Researcher: The target is a possible NADPH dehydrogenase from bacteria.

Target sequence: MKKVLVISGHPDLENSTANKAIIESLTKKMPEITIHRLDKAIKNDNFDIEKEQEQLLQYDTYVFVSPFHWFYCSSLMKKWIDNVFSESFFQGGKIKGKNIVFSFTTGAPAEIYSHDGLLKHTVEELTLAISSIALYTGMNKLGYVVSNDMNFCTKEHGNERLQEVLKKAEKHADKIIELVK

Starting minibinder: SRREEAEKALDIVEDMINFLEWAIEILRRALDDDDDDDDRRREIKELEEFLKMAQRDAEFLAAFLDENS

Predicted structure:
């Protein structure tokens, strides 16, 4: 059975709506997965790189779950990627052949992420910079799961919007499960 | 191919850099000295962090393409 590690890059997962709902749905539907919260692993603005690398080696499939802020995953997740996926770590084929899934949520509507929109690129196109890690490490990209328009603010939104976001988060989690099972 | 994928990624990262530089400029021009707008100041700092990350990604991709030419 393939071991799945979910890496949560939300800087404050406990207080998120969409990312928390996705993680909760994953845990409920696949209780055998392990959730690694980067917001808890970071100490004094740093990661214990050796510990992070040792954990990665124990798993067969990685799922990166992050809000998409402007053009990237969260800055927390980007920092983790840049520091943990060092050249010395992936040389020698230690993670070659492992699987990776990218999971992103945007607060903005999909129209912003289009060739005619403000950002002139889809979220999938923008993630090429992040997903290129699979290119030089030899990992297998199993796919991308993207959900747009996931913004929720208690001051501006009511229960109907909340239920909409929660339903989308559950469907988003189902797509992740289909890629990794 | 690996080269084609890296070339596309570099083109996208360069577009991201251009947009980030534009957005930072716009936000800085809107910032007022007697306006203690912590939210806008935080947004500028976050965009500056992303700009550094995008510039580093562009350098890495360019080096990758040079090694595999």
């Amino acid at each position: 059975m393939k071991k799945v590690l979910v890496i949560s890059g939300h800087p404050d997962l406990e207080n998120s709506t969409a990312n928390k709902a996705i993680i909760e749905s994953l845990t409920k539907k696949m209780p055998e997965i392990t959730i690694h919260r980067l917001d808890k692993a970071i100490k004094n603005d740093n990661f214990d790189i050796e510990k992070e690398q040792e954990q990665l080696l124990q798993y067969d499939t990685y799922v990166f779950v992050s809000p998409f802020h402007w053009f990237y995953c969260s800055s927390l997740m980007k920092k983790w990627i840049d520091n943990v996926f060092s050249e010395s770590f992936f040389q020698g084929g230690k993670i070659k052949g492992k699987n990776i899934v990218f999971s992103f949520t945007t607060g903005a509507p999909a129209e912003i992420y289009s060739h005619d929109g403000l950002l002139k690129h889809t979220v999938e196109e923008l993630t090429l910079a992040i997903s290129s890690i699979a290119l030089y490490t030899g990992m297998n990209k199993l796919g991308y799961v993207v959900s747009n328009d996931m913004n929720f603010c208690t001051k501006e939104h009511g229960n109907e919007r909340l239920q909409e976001v929660l339903k989308k988060a559950e469907k988003h989690a189902d797509k992740i499960i289909e890629l990794v099972k | 191919s690996r080269r084609e994928e890296a070339e596309k990624a570099l083109d996208i990262v360069e577009d991201m850099i251009n947009f980030l530089e534009w957005a930072i400029e716009i936000l800085r021009r809107a910032l007022d000295d007697d306006d203690d707008d912590d939210d806008r100041r935080r947004e500028i700092k976050e965009l500056e962090e992303f700009l550094k990350m995008a510039q580093r990604d562009a350098e890495f991709l360019a080096a990758f393409l040079d090694e595999n030419s």

Modeller: All the structures and binding effects discussed here are computed, not measured.

Researcher: What do F19W and D57R do to the starting binder?

Modeller: Together they are expected to hurt binding. Binder Phe19 rests against target Trp70 and Phe71, while binder Asp57 hydrogen-bonds to target Tyr72 and forms a salt bridge with Lys78. The variant has no reliable bound structure. Arginine may repel that lysine, but the bulkier tryptophan could also contribute. The starting design remains the template, meaning the best so far, on which each variant is built.

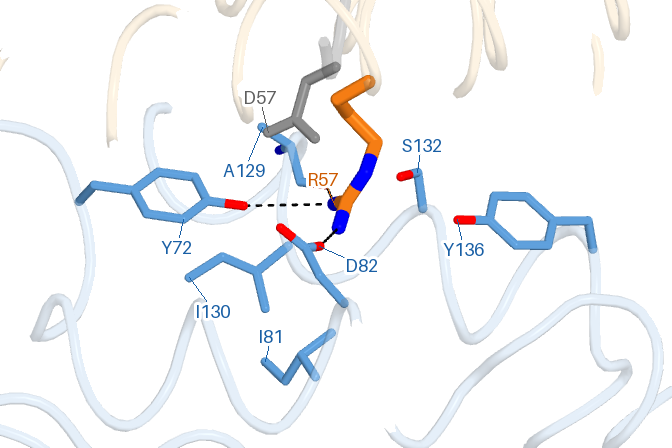
D57R near target Tyr72, Asp82 and Tyr136, with the old side chain gray, the new one orange and target residues blue. Only one of the repeated predictions is pictured each time, with dashes for its possible hydrogen bonds; a bond that most other predictions lack is treated as absent in the text.

Researcher: What about E5R with D57G?

Modeller: This scores below the template. Binder Glu5 and Asp57 pair with target Lys141 and Lys78, respectively, and neither replacement offers a negative charge. Glycine can also destabilize a helix. The variant's placement is uncertain, so these are only possible causes. Both changes are dropped.

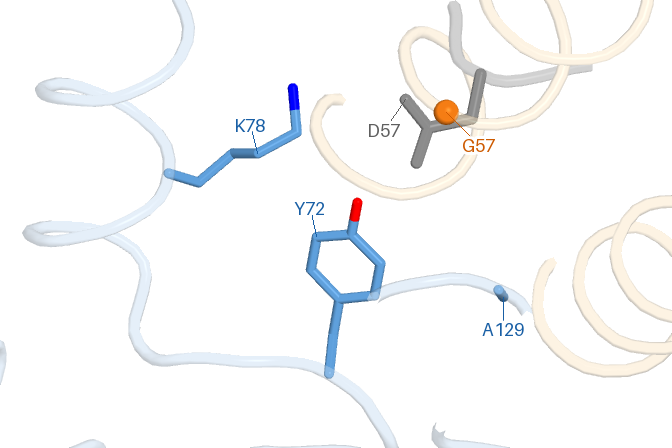
D57G beside target Tyr72, Lys78 and Ala129.

Researcher: How do L20R and L61F fare?

Modeller: The variant is more likely to bind, by the model. In the binder's second helix, Leu61 only grazes target Ser132, whereas phenylalanine lies against Ala129, Ser132 and Tyr136. In the first helix, position 20 trades packing against target Phe71 for light contact with Trp70 and Tyr72. Elsewhere, binder Glu5 loses its salt bridge, Val13 eases off target Ala129, and binder Met16 leaves target Phe71. The new ring plausibly fills space that leucine cannot, though the credit cannot be divided. Both changes enter the template.

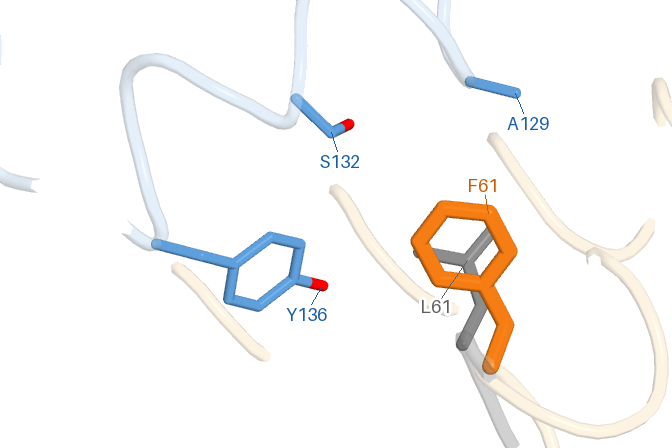
L61F with target Ala129, Ser132 and Tyr136.

Researcher: And E46K on that template?

Modeller: It is predicted to diminish binding. Binder Glu46, in the second helix, only brushes target Trp70, and the lysine variant cannot be placed with confidence. So faint a contact doesn't explain the loss. Glutamate stays.

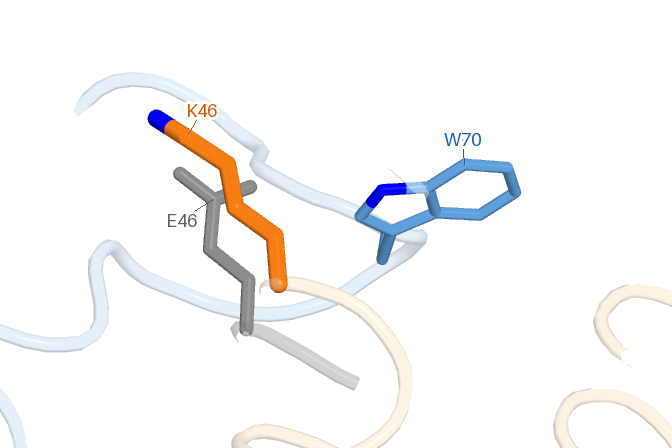
E46K next to target Trp70.

Researcher: What happens with F60L?

Modeller: It scores below the template. Binder Phe60, late in the second helix, sits against target Tyr136. No dependable arrangement emerges for the variant, but leucine's smaller, branched side chain may cover the tyrosine less well than a flat ring. Phenylalanine is kept.

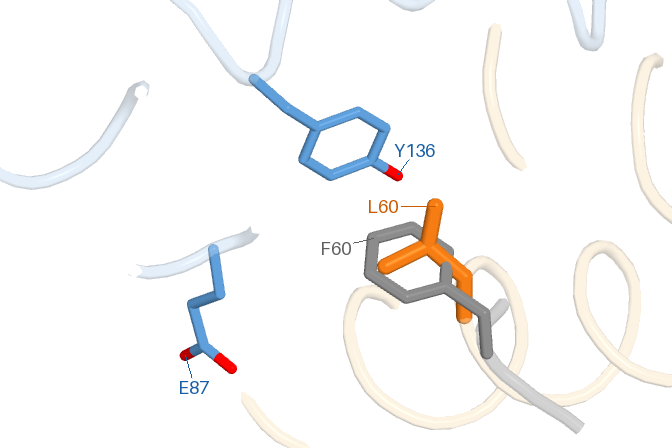
F60L near target Glu87 and Tyr136.

Researcher: And F61Y, next door?

Modeller: That is expected to hurt binding badly. Binder Phe61 fits against target Ala129, Ser132 and Tyr136, while the tyrosine variant's contacts are unresolved. Tyrosine adds only a hydroxyl, so the site may lack room for it, or bury it without a hydrogen-bond partner. The template keeps Phe61.

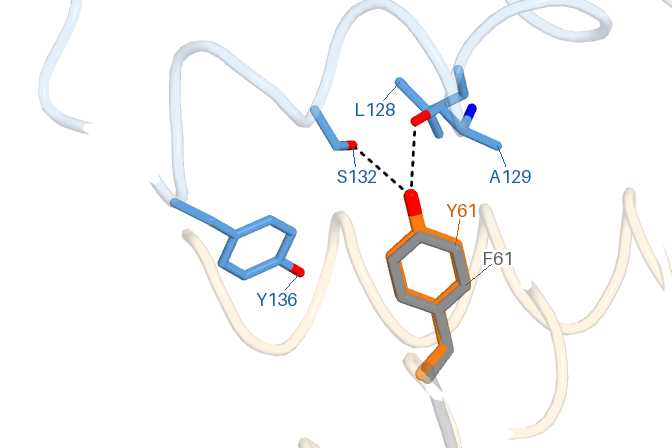
F61Y among target Leu128, Ala129, Ser132 and Tyr136.

Researcher: What does A23L do?

Modeller: It is predicted to boost binding greatly. Binder Ala23, in the first helix, has no lasting contact with the target, but leucine reaches target Phe71. Binder Met16 also regains that ring, while binder Phe19 and Glu46 settle against target Leu119 and Trp70, respectively. The longer nonpolar side chain seems to fill a gap and help its neighbours seat. Leu23 is carried forward.

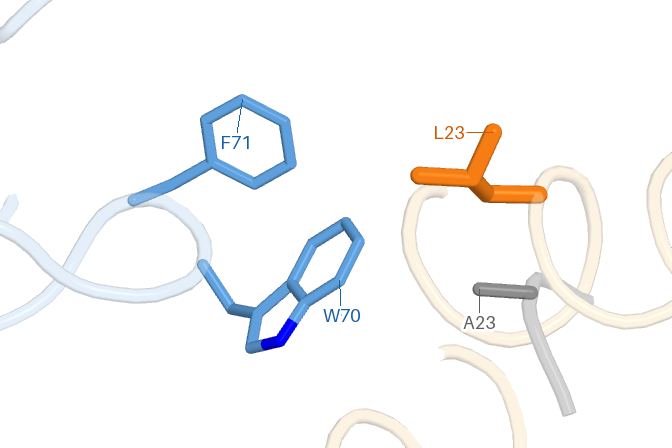
A23L beside target Trp70 and Phe71.

Researcher: How about K8N?

Modeller: The model makes this variant less likely to bind. Binder Lys8, early in the first helix, lies along target Glu125 and Leu128 and forms a salt bridge with the glutamate. Short, neutral asparagine just skims the leucine. Losing both reach and charge probably outweighs a new hydrogen bond from binder Glu5 to target Ser132 and new packing of binder Asp57 against target Ala129. Lysine stays.

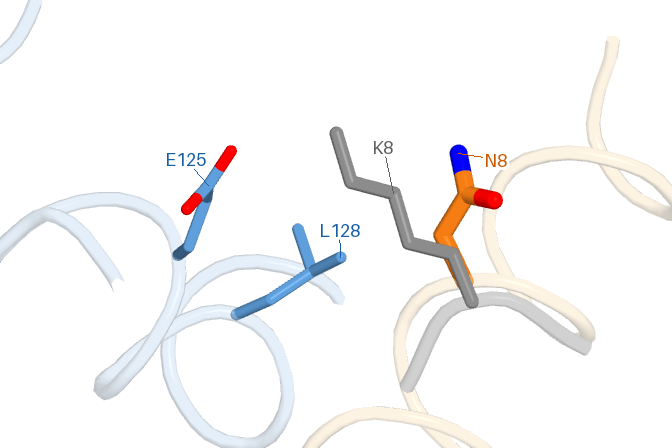
K8N with target Glu125 and Leu128.

Researcher: What about V13I plus L47M?

Modeller: The pair scores below the template. Binder Ile13 meets target Ala129 more fully than valine does, and binder Met47 contacts target Trp70 just as leucine does. These contacts don't account for the decline, and neither change is kept.

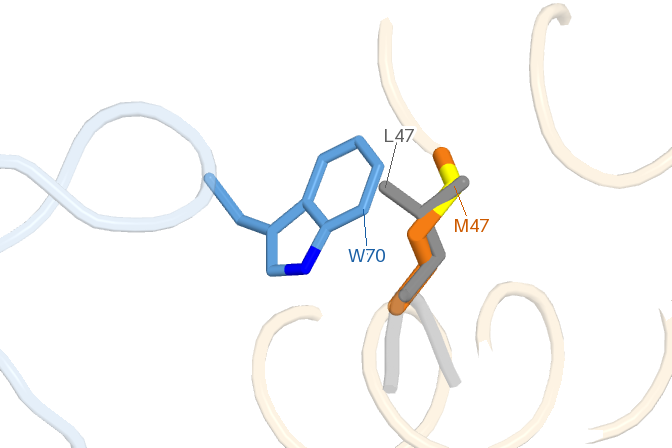
L47M next to target Trp70.

Researcher: What comes of M16H?

Modeller: Predicted binding diminishes sharply. Binder Met16, midway along the first helix, nestles among target Phe71, Leu119 and Leu126. Histidine keeps Phe71 and Leu126, even hydrogen-bonding to the latter's backbone, but loses Leu119. Binder Leu23 also comes away from target Phe71. This greasy patch appears to suit a flexible nonpolar chain better than a polar ring, and methionine remains.

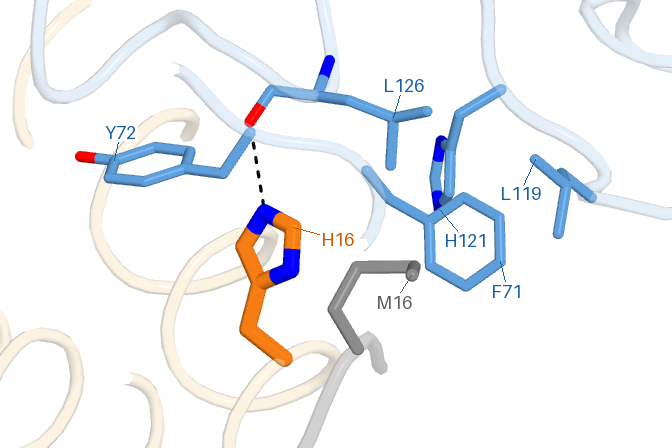
M16H among target Phe71, Leu119, His121 and Leu126.

Researcher: And R20V?

Modeller: It scores far below the template. In the current template, binder Arg20 donates a hydrogen bond to the backbone of target Trp70. Valine cannot, and rests against target Phe71 instead, while binder Met16 loses target Leu119. The missing bond is a likely cause, perhaps along with valine's poor fit to a helix. Arginine is retained.

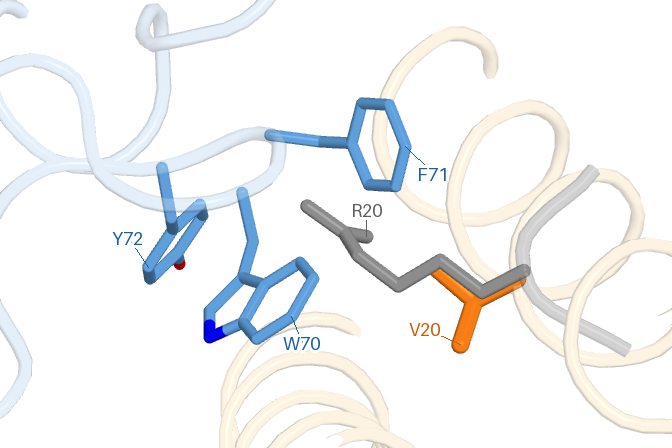
R20V near target Trp70, Phe71 and Tyr72.

Researcher: How does M53F fare?

Modeller: It is expected to help binding. At this position in the binder's second helix, both methionine and phenylalanine lie against target Ser75 and Lys78, so the partners alone don't explain the gain. A rigid ring may offer a broader surface to the lysine's hydrocarbon stem. Phe53 joins the template.

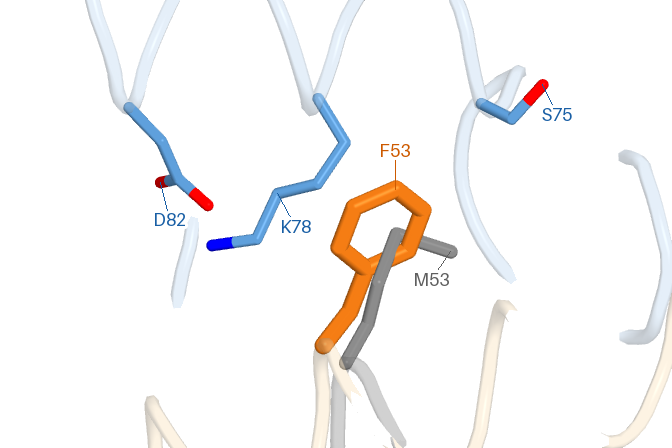
M53F with target Ser75, Lys78 and Asp82.

Researcher: What about E46V together with F50I?

Modeller: That variant is far less likely to bind, by the model. Binder Glu46 now both touches and hydrogen-bonds to target Trp70, and binder Phe50 spans target His69, Trp70, Tyr72 and Ser75. The variant yields no trustworthy complex. Valine's side chain cannot hydrogen-bond, and isoleucine probably cannot fill the ring's place, so either could be responsible. Both are discarded.

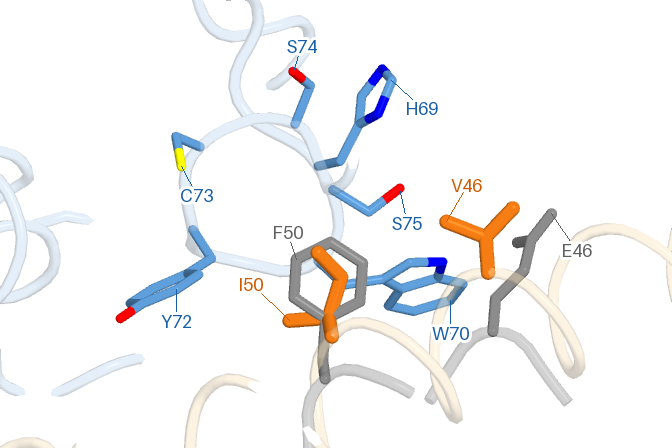
F50I and E46V near target His69, Trp70, Tyr72 and Ser75.

Researcher: What does F19L do?

Modeller: It scores about level with the template. Binder Phe19 contacts target Phe71 and Leu119, whereas leucine holds only Phe71, and binder Met16 slips off that ring. A smaller nonpolar residue seems adequate here despite the lost contacts, but the template keeps Phe19.

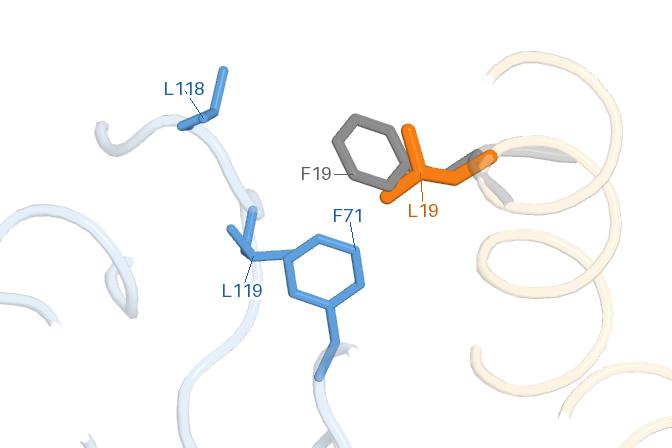
F19L beside target Phe71, Leu118 and Leu119.

Researcher: And E5Q with R56N?

Modeller: Predicted binding is essentially unchanged. Binder Gln5 preserves glutamate's packing against target Leu128 and Leu135 and adds a hydrogen bond to Ser132. Binder Asn56 gives up arginine's marginal contact with target Asp82. Neither charge looks essential, although opposing effects could cancel. The template stands.

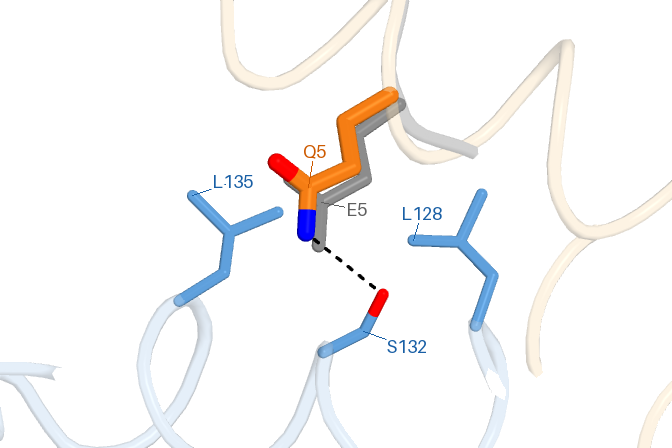
E5Q with target Leu128, Ser132 and Leu135.

Researcher: How about E43Q?

Modeller: It is expected to make little difference. Binder Glu43, in the second helix, leans against target Trp70, and the similarly shaped glutamine does too. That suggests shape matters more than charge here. Glutamate stays.

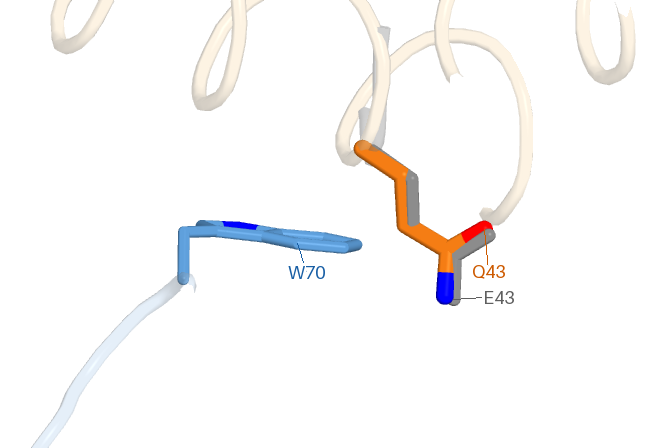
E43Q next to target Trp70.

Researcher: What happens with V13E and M16F?

Modeller: They are predicted to diminish binding severely. Binder Glu13, like valine, hardly reaches target Ala129. Binder Phe16 keeps methionine's partners, target Phe71, Leu119 and Leu126, and adds His121. Binder Leu23 and Phe50 gain contacts too, but binder Asp57 loses its hydrogen bond to target Tyr72. The ring may push the helices out of position, or the glutamate may bring charge into nonpolar surroundings. Neither change is adopted.

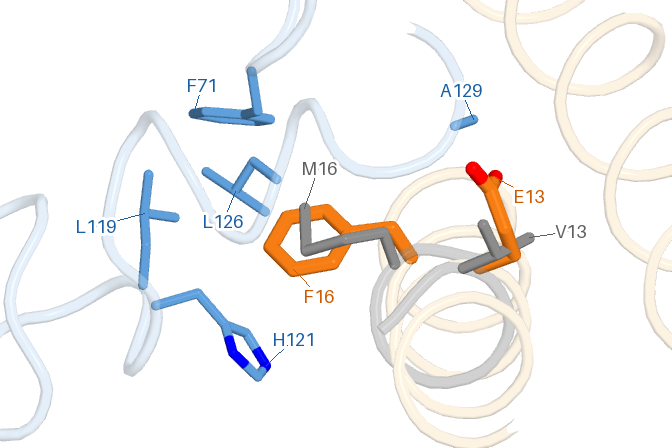
M16F and V13E among target Phe71, Leu119, His121, Leu126 and Ala129.

Researcher: Which design is best overall?

Modeller: The one carrying L20R, A23L, M53F and L61F. It scores far above the starting binder, and its interface is predicted with confidence.

Final sequence: SRREEAEKALDIVEDMINFREWLIEILRRALDDDDDDDDRRREIKELEEFLKFAQRDAEFFAAFLDENS

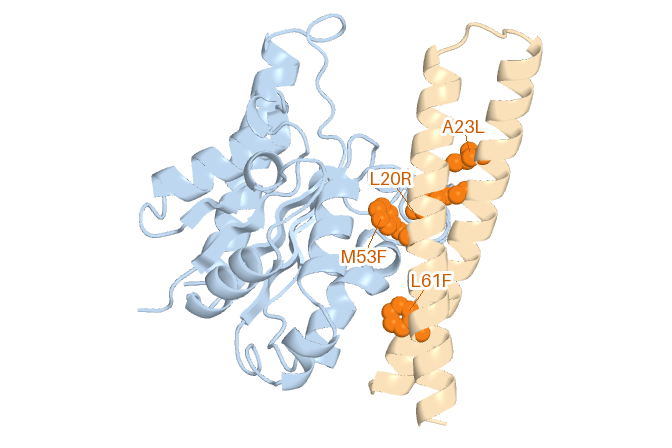
The final complex, with the target pale blue, the binder pale orange and side chains that differ from the start as orange spheres.

Researcher: What does this target want from a binder?

Modeller: The predictions favor close nonpolar packing supported by well-placed polar contacts. On the binder's first helix, that means leucine at 23 against target Phe71, and flexible methionine at 16 among target Phe71, Leu119 and Leu126. Long basic side chains suit positions 8 and 20, with lysine reaching target Glu125 and arginine the backbone of target Trp70.

On the second helix, they favor phenylalanines: at 53 against target Ser75 and Lys78, and at 60 and 61 around target Tyr136. Glutamate is preferred at 46, beside target Trp70. Binder Phe50, in the target's aromatic loop, and binder Asp57, linking target Tyr72 and Lys78, also look important, though that evidence comes from paired changes.

Binder positions 5, 19, 43 and 56 appear to tolerate some substitution. The predictions argue against tyrosine at 61, histidine at 16, lysine at 46 and shorter side chains at 8, 20 or 60. They also caution against chasing extra contacts, since several variants gain packing or a hydrogen bond and still score below the template.